The starting design is a 125-residue nanobody, and the model finds no placement for it that it can trust on the target, an arylsulfatase from Alphaproteobacteria. Every structure and binding effect here is a prediction, presumably a sensible one, and none has been measured.

Target: MVNARIGVLSPVNLAFPAVKDAFSELWPEADPICLLDESLYTDFVNSDFTVQPNLPEEAYTRIANLFQYSKNTGVDGIIFCGSVFGALVEEGRKALDIPVLTSFEGMIEEAFSFGSRIGIVTTAEGSLSCLIDDINRYADNNLAEYTIVSEVADGAFQKALDGDIESSDAMVIESASLVTECDSLMLGQFSMGRVAQKIINIVEKPVLTAPECAVKKMKRLMEV

Starting nanobody: QVQLVESGGGVVQTGDSLMLSCTVSGHISRFPLMGWFRQTPRKQREFVAAINAPGTKSIYGNSVKGRFTVSRDNAKNMVYLRMNSLKPEDTAVYFCAVKRLYSGGFSPPDSYIYWGQGTQVTVSS

Structure prediction before any mutation:
């Protein structure tokens, strides 16, 4: 398919640079079209990065409508960059006849291709919980057995927000170095691409990033 | 490219046992799940059973749970369906299938990419 048009949907603007970089490096022929809906985060996400339990039908409806809107603009597939919404994306995409990918699913599939010992590093406990929930659904769907080893680089996210990128990266690298009994290492936030290259140079196992794995999966789906 | 060939079908009596085999060829190391489905004329394919790649975990459709057992021998690239206590309602063409790498749940036929040609099982009263 020449010049596939891919919807890149996100509840936060901060996710877009990493996804655009991944397209530029891995699939420059594609046309990623960004769509931002910040109300999803504001309206449905608790401070602990969970979807409010008493509003799942409303969140589902909004996400499903957003998918249909994006499809109507002519996209051939959708990547959704809101990691807390994994379960709702998996349910909402059932109504569409084009591929719709969750934030983590490409990375999760690739991790299982390396083995059943799953390594994770994140900068936030909520991000780890979201990723584990997505892993559990994948494993249930495929009857997969696995173990998880993980570290949260506490404080790294705040250091990055304060502009202290070097301290943030050092904390993430230290945490990644502690995740040793695994077949691959997943970086559990979309914004970790910059530090990923530093981690690859230190660990002797595959290092996986969500934006790159989502783009690779979408490219493969379009080439069929 | 994966090829699947079912064998072991036939005509049996109510209460009998039968074992189906599925010979798998091709590159399947990345695929997470093998499944068995069955189909009667004018109906959609019905989920029967599935087994994970290592052969350590399996799941069954409600109509066969307790009577059927799925297993596999990875050294021989074989998947098996042992069918005990067969009923006339089990009469169908049985298919083995390979689940898509990135599809949804284990029971919808649309989750599966490679299919065998099927083998007929007929259970007489």
């Amino acid at each position: 398919m020449v010049n596939a048009r891919i919807g890149v949907l996100s509840p936060v603007n901060l996710a877009f640079p990493a996804v655009k970089d991944a397209f530029s490096e891995l699939w420059p022929e594609a046309d990623p079209i960004c769509l931002l809906d910040e109300s999803l985060y504001t309206d449905f996400v608790n401070s602990d990065f969970t979807v409010q339990p008493n509003l799942p039908e409303e969140a589902y409806t909004r996400i499903a409508n957003l998918f249909q809107y994006s499809k109507n603009t002519g996209v051939d597939g959708i990547i959704f960059c809101g990691s807390v919404f994994g379960a709702l994306v998996e349910e909402g995409r059932k109504a569409l006849d084009i591929p719709v990918l969750t934030s983590f699913e490409g990375m999760i599939e690739e991790a299982f291709s390396f083995g059943s010992r799953i390594g994770i590093v994140t900068t936030a406990e909520g991000s780890l919980s979201c990723l584990i929930d997505d892993i559990n659904r994948y494993a249930d769907n495929n009857l997969a057995e696995y173990t998880i080893v993980s570290e949260v680089a506490d404080g790294a996210f705040q250091k990055a927000l304060d502009g202290d990128i070097e301290s943030s990266d050092a904390m993430v690298i230290e945490s990644a170095s502690l995740v040793t009994e695994c077949d691959s290492l997943m970086l559990g936030q979309f914004s970790m691409g910059r530090v990923a290259q530093k981690i690859i140079n230190i660990v002797e196992k595959p290092v996986l990033t969500a934006p790159e794995c989502a783009v690779k999966k979408m490219k493969r789906l379009m080439e069929v | 490219q994966v090829q699947l060939v079912e064998s072991g079908g036939g005509v049996v009596q109510t209460g009998d046992s039968l074992m189906l085999s599925c010979t798998v060829s091709g590159h399947i190391s990345r695929f997470p799940l093998m499944g068995w489905f069955r189909q009667t004329p004018r109906k959609q394919r019905e989920f029967v059973a599935a087994i994970n790649a290592p052969g350590t975990k399996s799941i069954y459709g409600n109509s066969v749970k307790g009577r059927f057992t799925v297993s596999r021998d990875n050294a021989k690239n074989m998947v098996y369906l042992r069918m005990n206590s067969l009923k006339p309602e089990d009469t169908a063409v049985y298919f083995c299938a390979v689940k898509r790498l990135y599809s949804g749940g284990f029971s919808p036929p649309d989750s599966y990419i490679y299919w065998g040609q099927g083998t007929q099982v007929t259970v007489s009263s």

Residues are numbered sequentially along each chain, not by an antibody scheme.

The first mutant is S107→D, in the binder's CDR3. With the starting pose unsettled, the serine has no contacts to assign. The mutant ranks better and becomes the current lead. D107 holds no lasting contact with the target, so the interface does not explain the gain; the aspartate may act indirectly, through the loop's shape or charge.

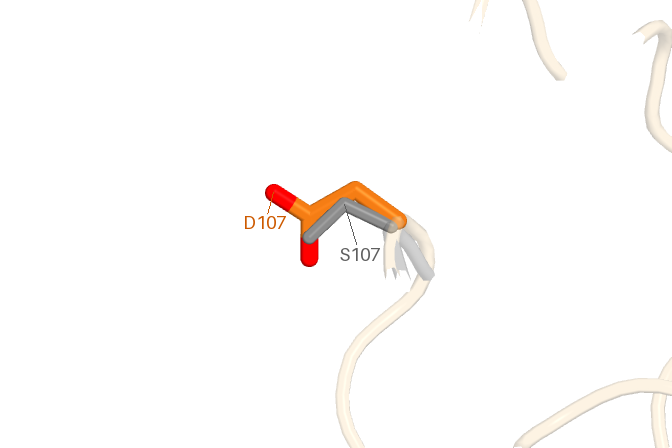
S107→D, with the old side chain in gray and the new in orange; target residues, blue in these close-ups, are too distant to appear. The close-ups each come from a single predicted structure, whose polar contacts are dashed; a bond that most other predictions lack is treated as absent in the text.

L101→K replaces a CDR3 leucine that grazes target E109 and Y138. This design is expected to be a weaker binder than the current lead. The lysine only brushes those residues and target N142, although binder Y102 now packs against E109. No salt bridge to E109 appears, so the long, charged side chain probably brings a cost with little return.

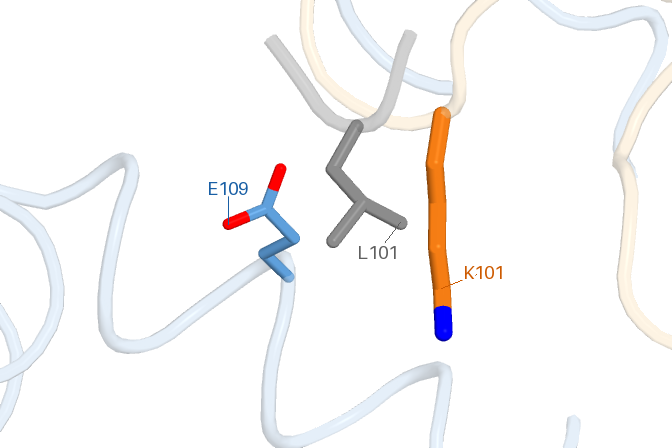
L101→K beside target E109.

In CDR1, F31→L changes a residue with no persistent target contact. It ranks worse. L31 stays off the target too, but other contacts shift: binder Y102 and F106 settle against target E109 and L143, respectively, while binder P32 loses its packing on target N142. The phenylalanine may help hold CDR1 in position.

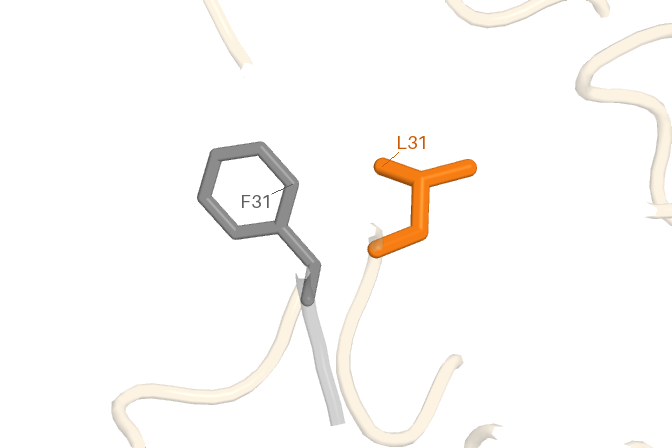
F31→L, with no target residue near enough to draw.

G105→P alters a CDR3 glycine that lightly touches target N141. The mutant ranks far worse, and its pose becomes unreliable. Glycine allows backbone angles that proline's ring forbids, and the loop may need that freedom.

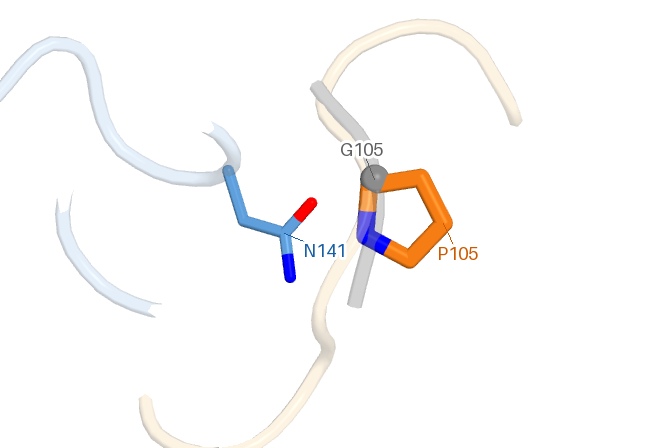
G105→P near target N141, with the mutant laid onto the current lead's pose.

G105→N puts a polar side chain on the same glycine next to target N141. The prediction is a weaker binder, though the drop is smaller than with proline. Again there is no dependable pose. Both results suggest that this spot needs glycine's flexibility or its lack of bulk.

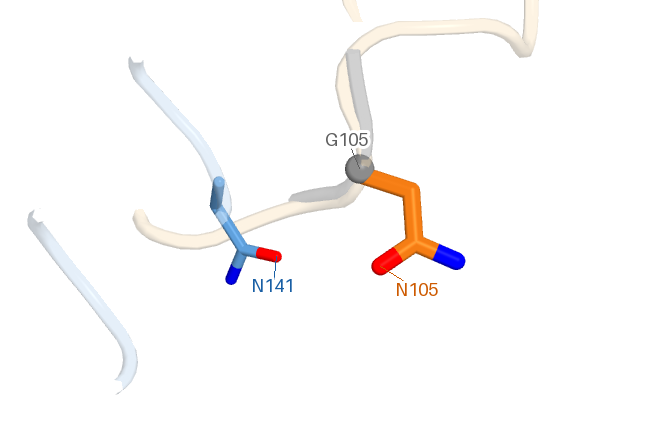
G105→N near target N141.

L101→V shortens the leucine that skims target E109 and Y138. It ranks far worse than the current lead, and the model can no longer place the nanobody with confidence. Valine branches at the β-carbon, right beside the backbone, which may crowd the site or restrict the loop.

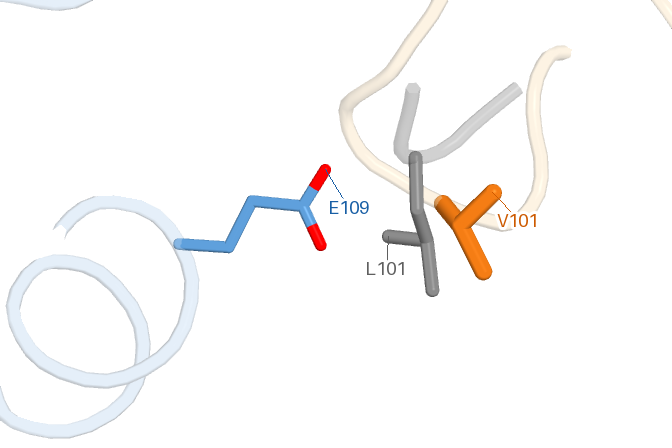
L101→V beside target E109.

N52→R changes a CDR2 asparagine that rests on target L143 and hydrogen-bonds to its backbone. A much weaker binder is expected. No reliable pose remains, probably because arginine is too long to fit where the short amide meets the target's main chain.

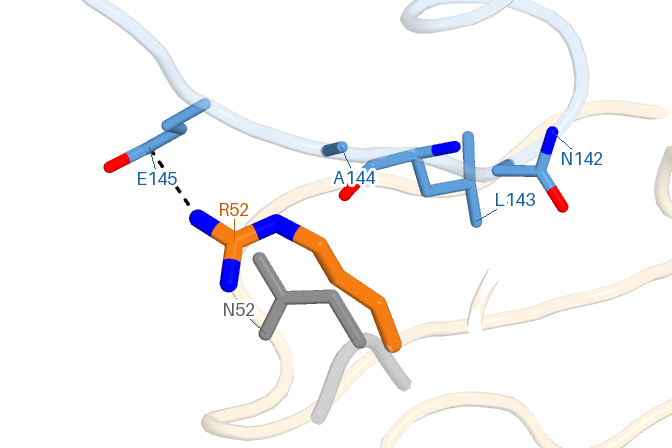
N52→R with target N142, L143, A144 and E145.

S103→N enlarges a CDR3 serine that just reaches target R93. The ranking is essentially unchanged, and the current lead stays. N103 makes a backbone hydrogen bond to R93, packs against target Y138 and hydrogen-bonds to target N141. These extra contacts bring no net gain, perhaps because polar groups must give up water to form them.

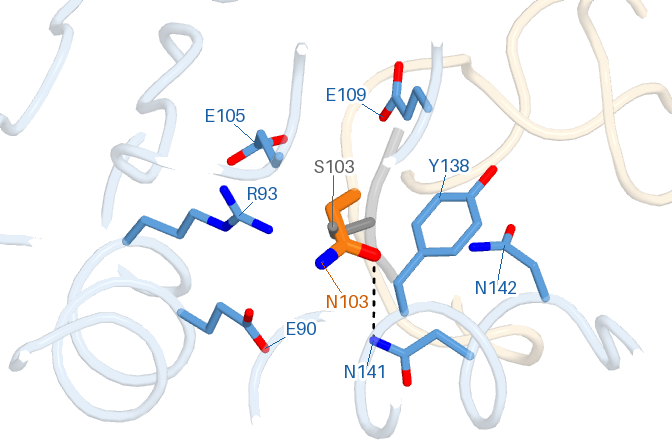
S103→N among target E90, R93, E105, E109, Y138, N141 and N142.

L101→M puts an unbranched side chain of similar size in place of the leucine at the edge of target E109 and Y138. It ranks about level with the current lead and is not kept. Methionine touches the same pair just as faintly, while binder K57 gains packing on target E145. One large, uncharged side chain seems to stand in for the other.

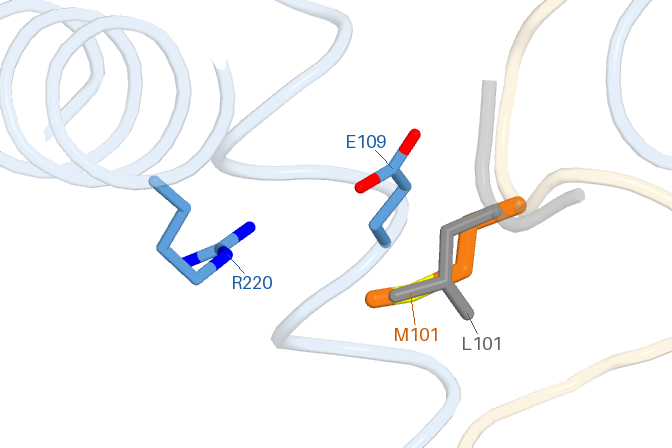
L101→M with target E109 and R220.

P32→T replaces the CDR1 proline that lies against target N142. This mutant ranks far worse and has no settled pose. The ring likely does two jobs that threonine cannot match, stiffening the loop and offering a compact packing surface.

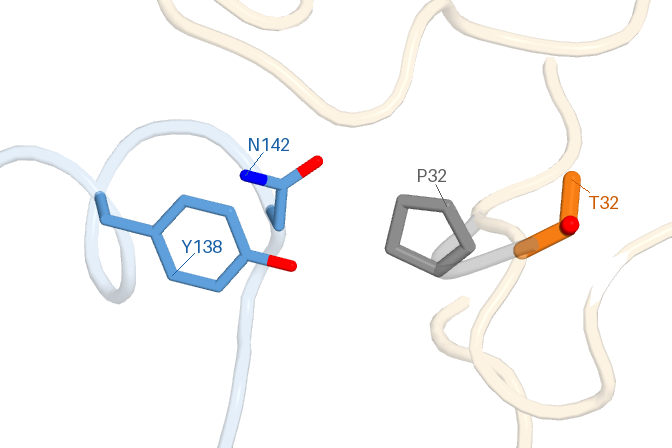
P32→T with target Y138 and N142.

N52→Q adds one methylene to the asparagine that packs on target L143 and bonds to its backbone. The result is expected to be a much weaker binder, with no trustworthy placement. Since even the same amide on a longer arm fares badly, as arginine does, reach appears to be critical here.

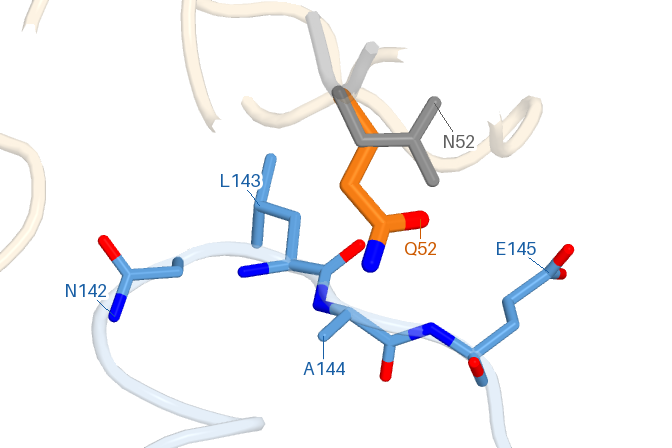
N52→Q with target N142, L143, A144 and E145, the mutant laid onto the current lead's pose.

A50→L enlarges a CDR2 alanine in slight contact with target L143. It ranks far worse, and the pose is again uncertain. Two leucines could pack well in principle, but there is probably room here for little more than a methyl group.

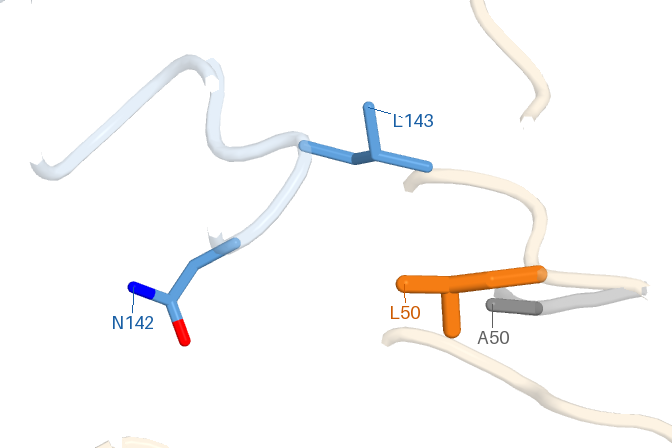
A50→L with target N142 and L143.

S103→F puts an aromatic ring on the serine that brushes target R93. Predicted binding is weaker than for the current lead. F103 keeps no consistent contact with the target, though binder K57 picks up packing on target E145. The nearby surface is rich in charged residues and seems to accommodate serine or asparagine more readily than a large hydrophobic ring.

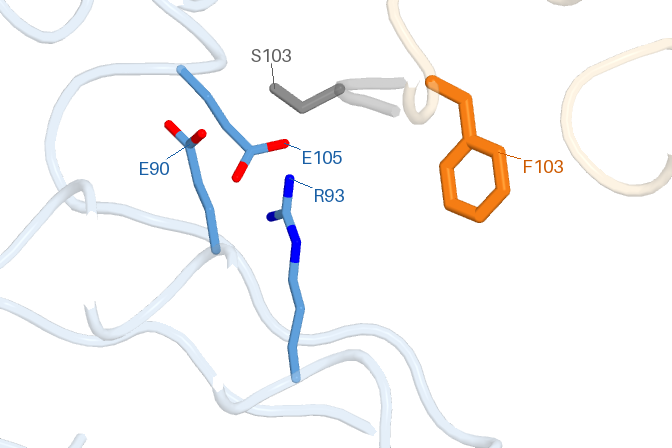
S103→F with target E90, R93 and E105.

L101→T swaps the leucine bordering target E109 and Y138 for a small polar residue. The mutant ranks far worse and loses its defined pose. Threonine shares valine's shape, so their similar outcomes point to β-branching, more than polarity, as the likely problem.

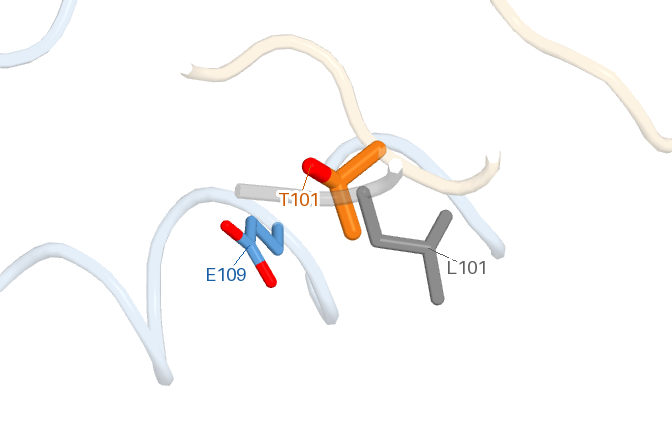
L101→T beside target E109, with the mutant laid onto the current lead's pose.

L101→A cuts that leucine, with its glancing contact on target E109 and Y138, back to a methyl group. This design is expected to be a much stronger binder and becomes the current lead. A101 packs against both residues, and its backbone hydrogen-bonds to target N142. Binder R30, K57 and Y102 also gain packing on target R220, E145 and E109, respectively. A small, unbranched side chain probably lets CDR3 sit closer, whereas leucine, methionine and lysine hold it off and valine and threonine crowd the backbone.

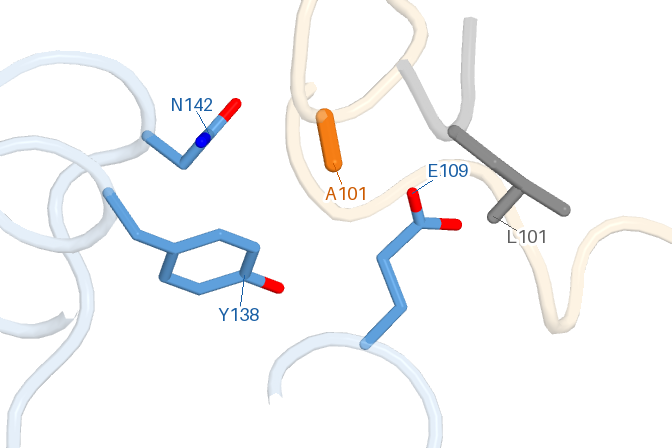
L101→A with target E109, Y138 and N142.

The best design carries S107→D/L101→A. It ranks far better than the start, and its predicted interface is moderately confident.

Final nanobody: QVQLVESGGGVVQTGDSLMLSCTVSGHISRFPLMGWFRQTPRKQREFVAAINAPGTKSIYGNSVKGRFTVSRDNAKNMVYLRMNSLKPEDTAVYFCAVKRAYSGGFDPPDSYIYWGQGTQVTVSS

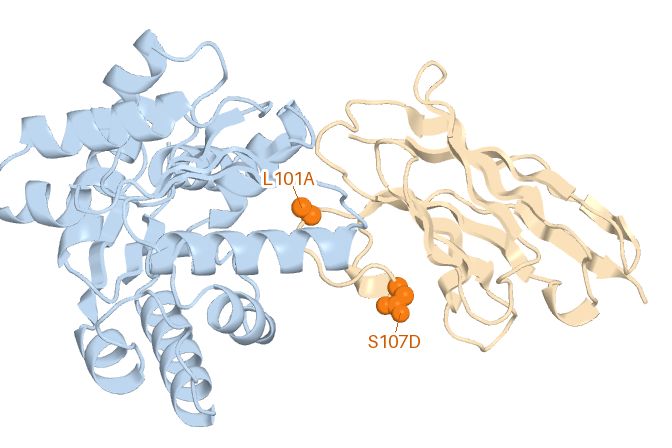
The whole final complex, with the target pale blue, the binder pale orange and the side chains that differ from the start as orange spheres.

On this target, the predictions favor a close fit around N142 and the loop residues L143 and E145. Binder P32 and L33 pack on N142, which also hydrogen-bonds to binder K99 and the A101 backbone. Binder L33, N52, K57 and I59 gather around L143, with N52 bonding to its backbone, while binder T56 hydrogen-bonds to E145 and K57 packs against it. On the adjoining helices, binder Y102 lies across target E90, E105, E109 and Y138 and makes a backbone hydrogen bond to target R93. Binder R30 packs on target R220 despite their like charges. Of these binder positions, only 32, 52 and 101 are tested by mutation.

The favored binder has alanine at 101, a short amide at 52, proline at 32, glycine at 105 and a small residue at 50. It keeps phenylalanine at 31 and aspartate at 107, although neither holds onto the target, and takes serine or asparagine at 103. The predictions argue against β-branching or lysine at 101, longer side chains at 52, added bulk at 50, an aromatic ring at 103, and replacing P32 or G105.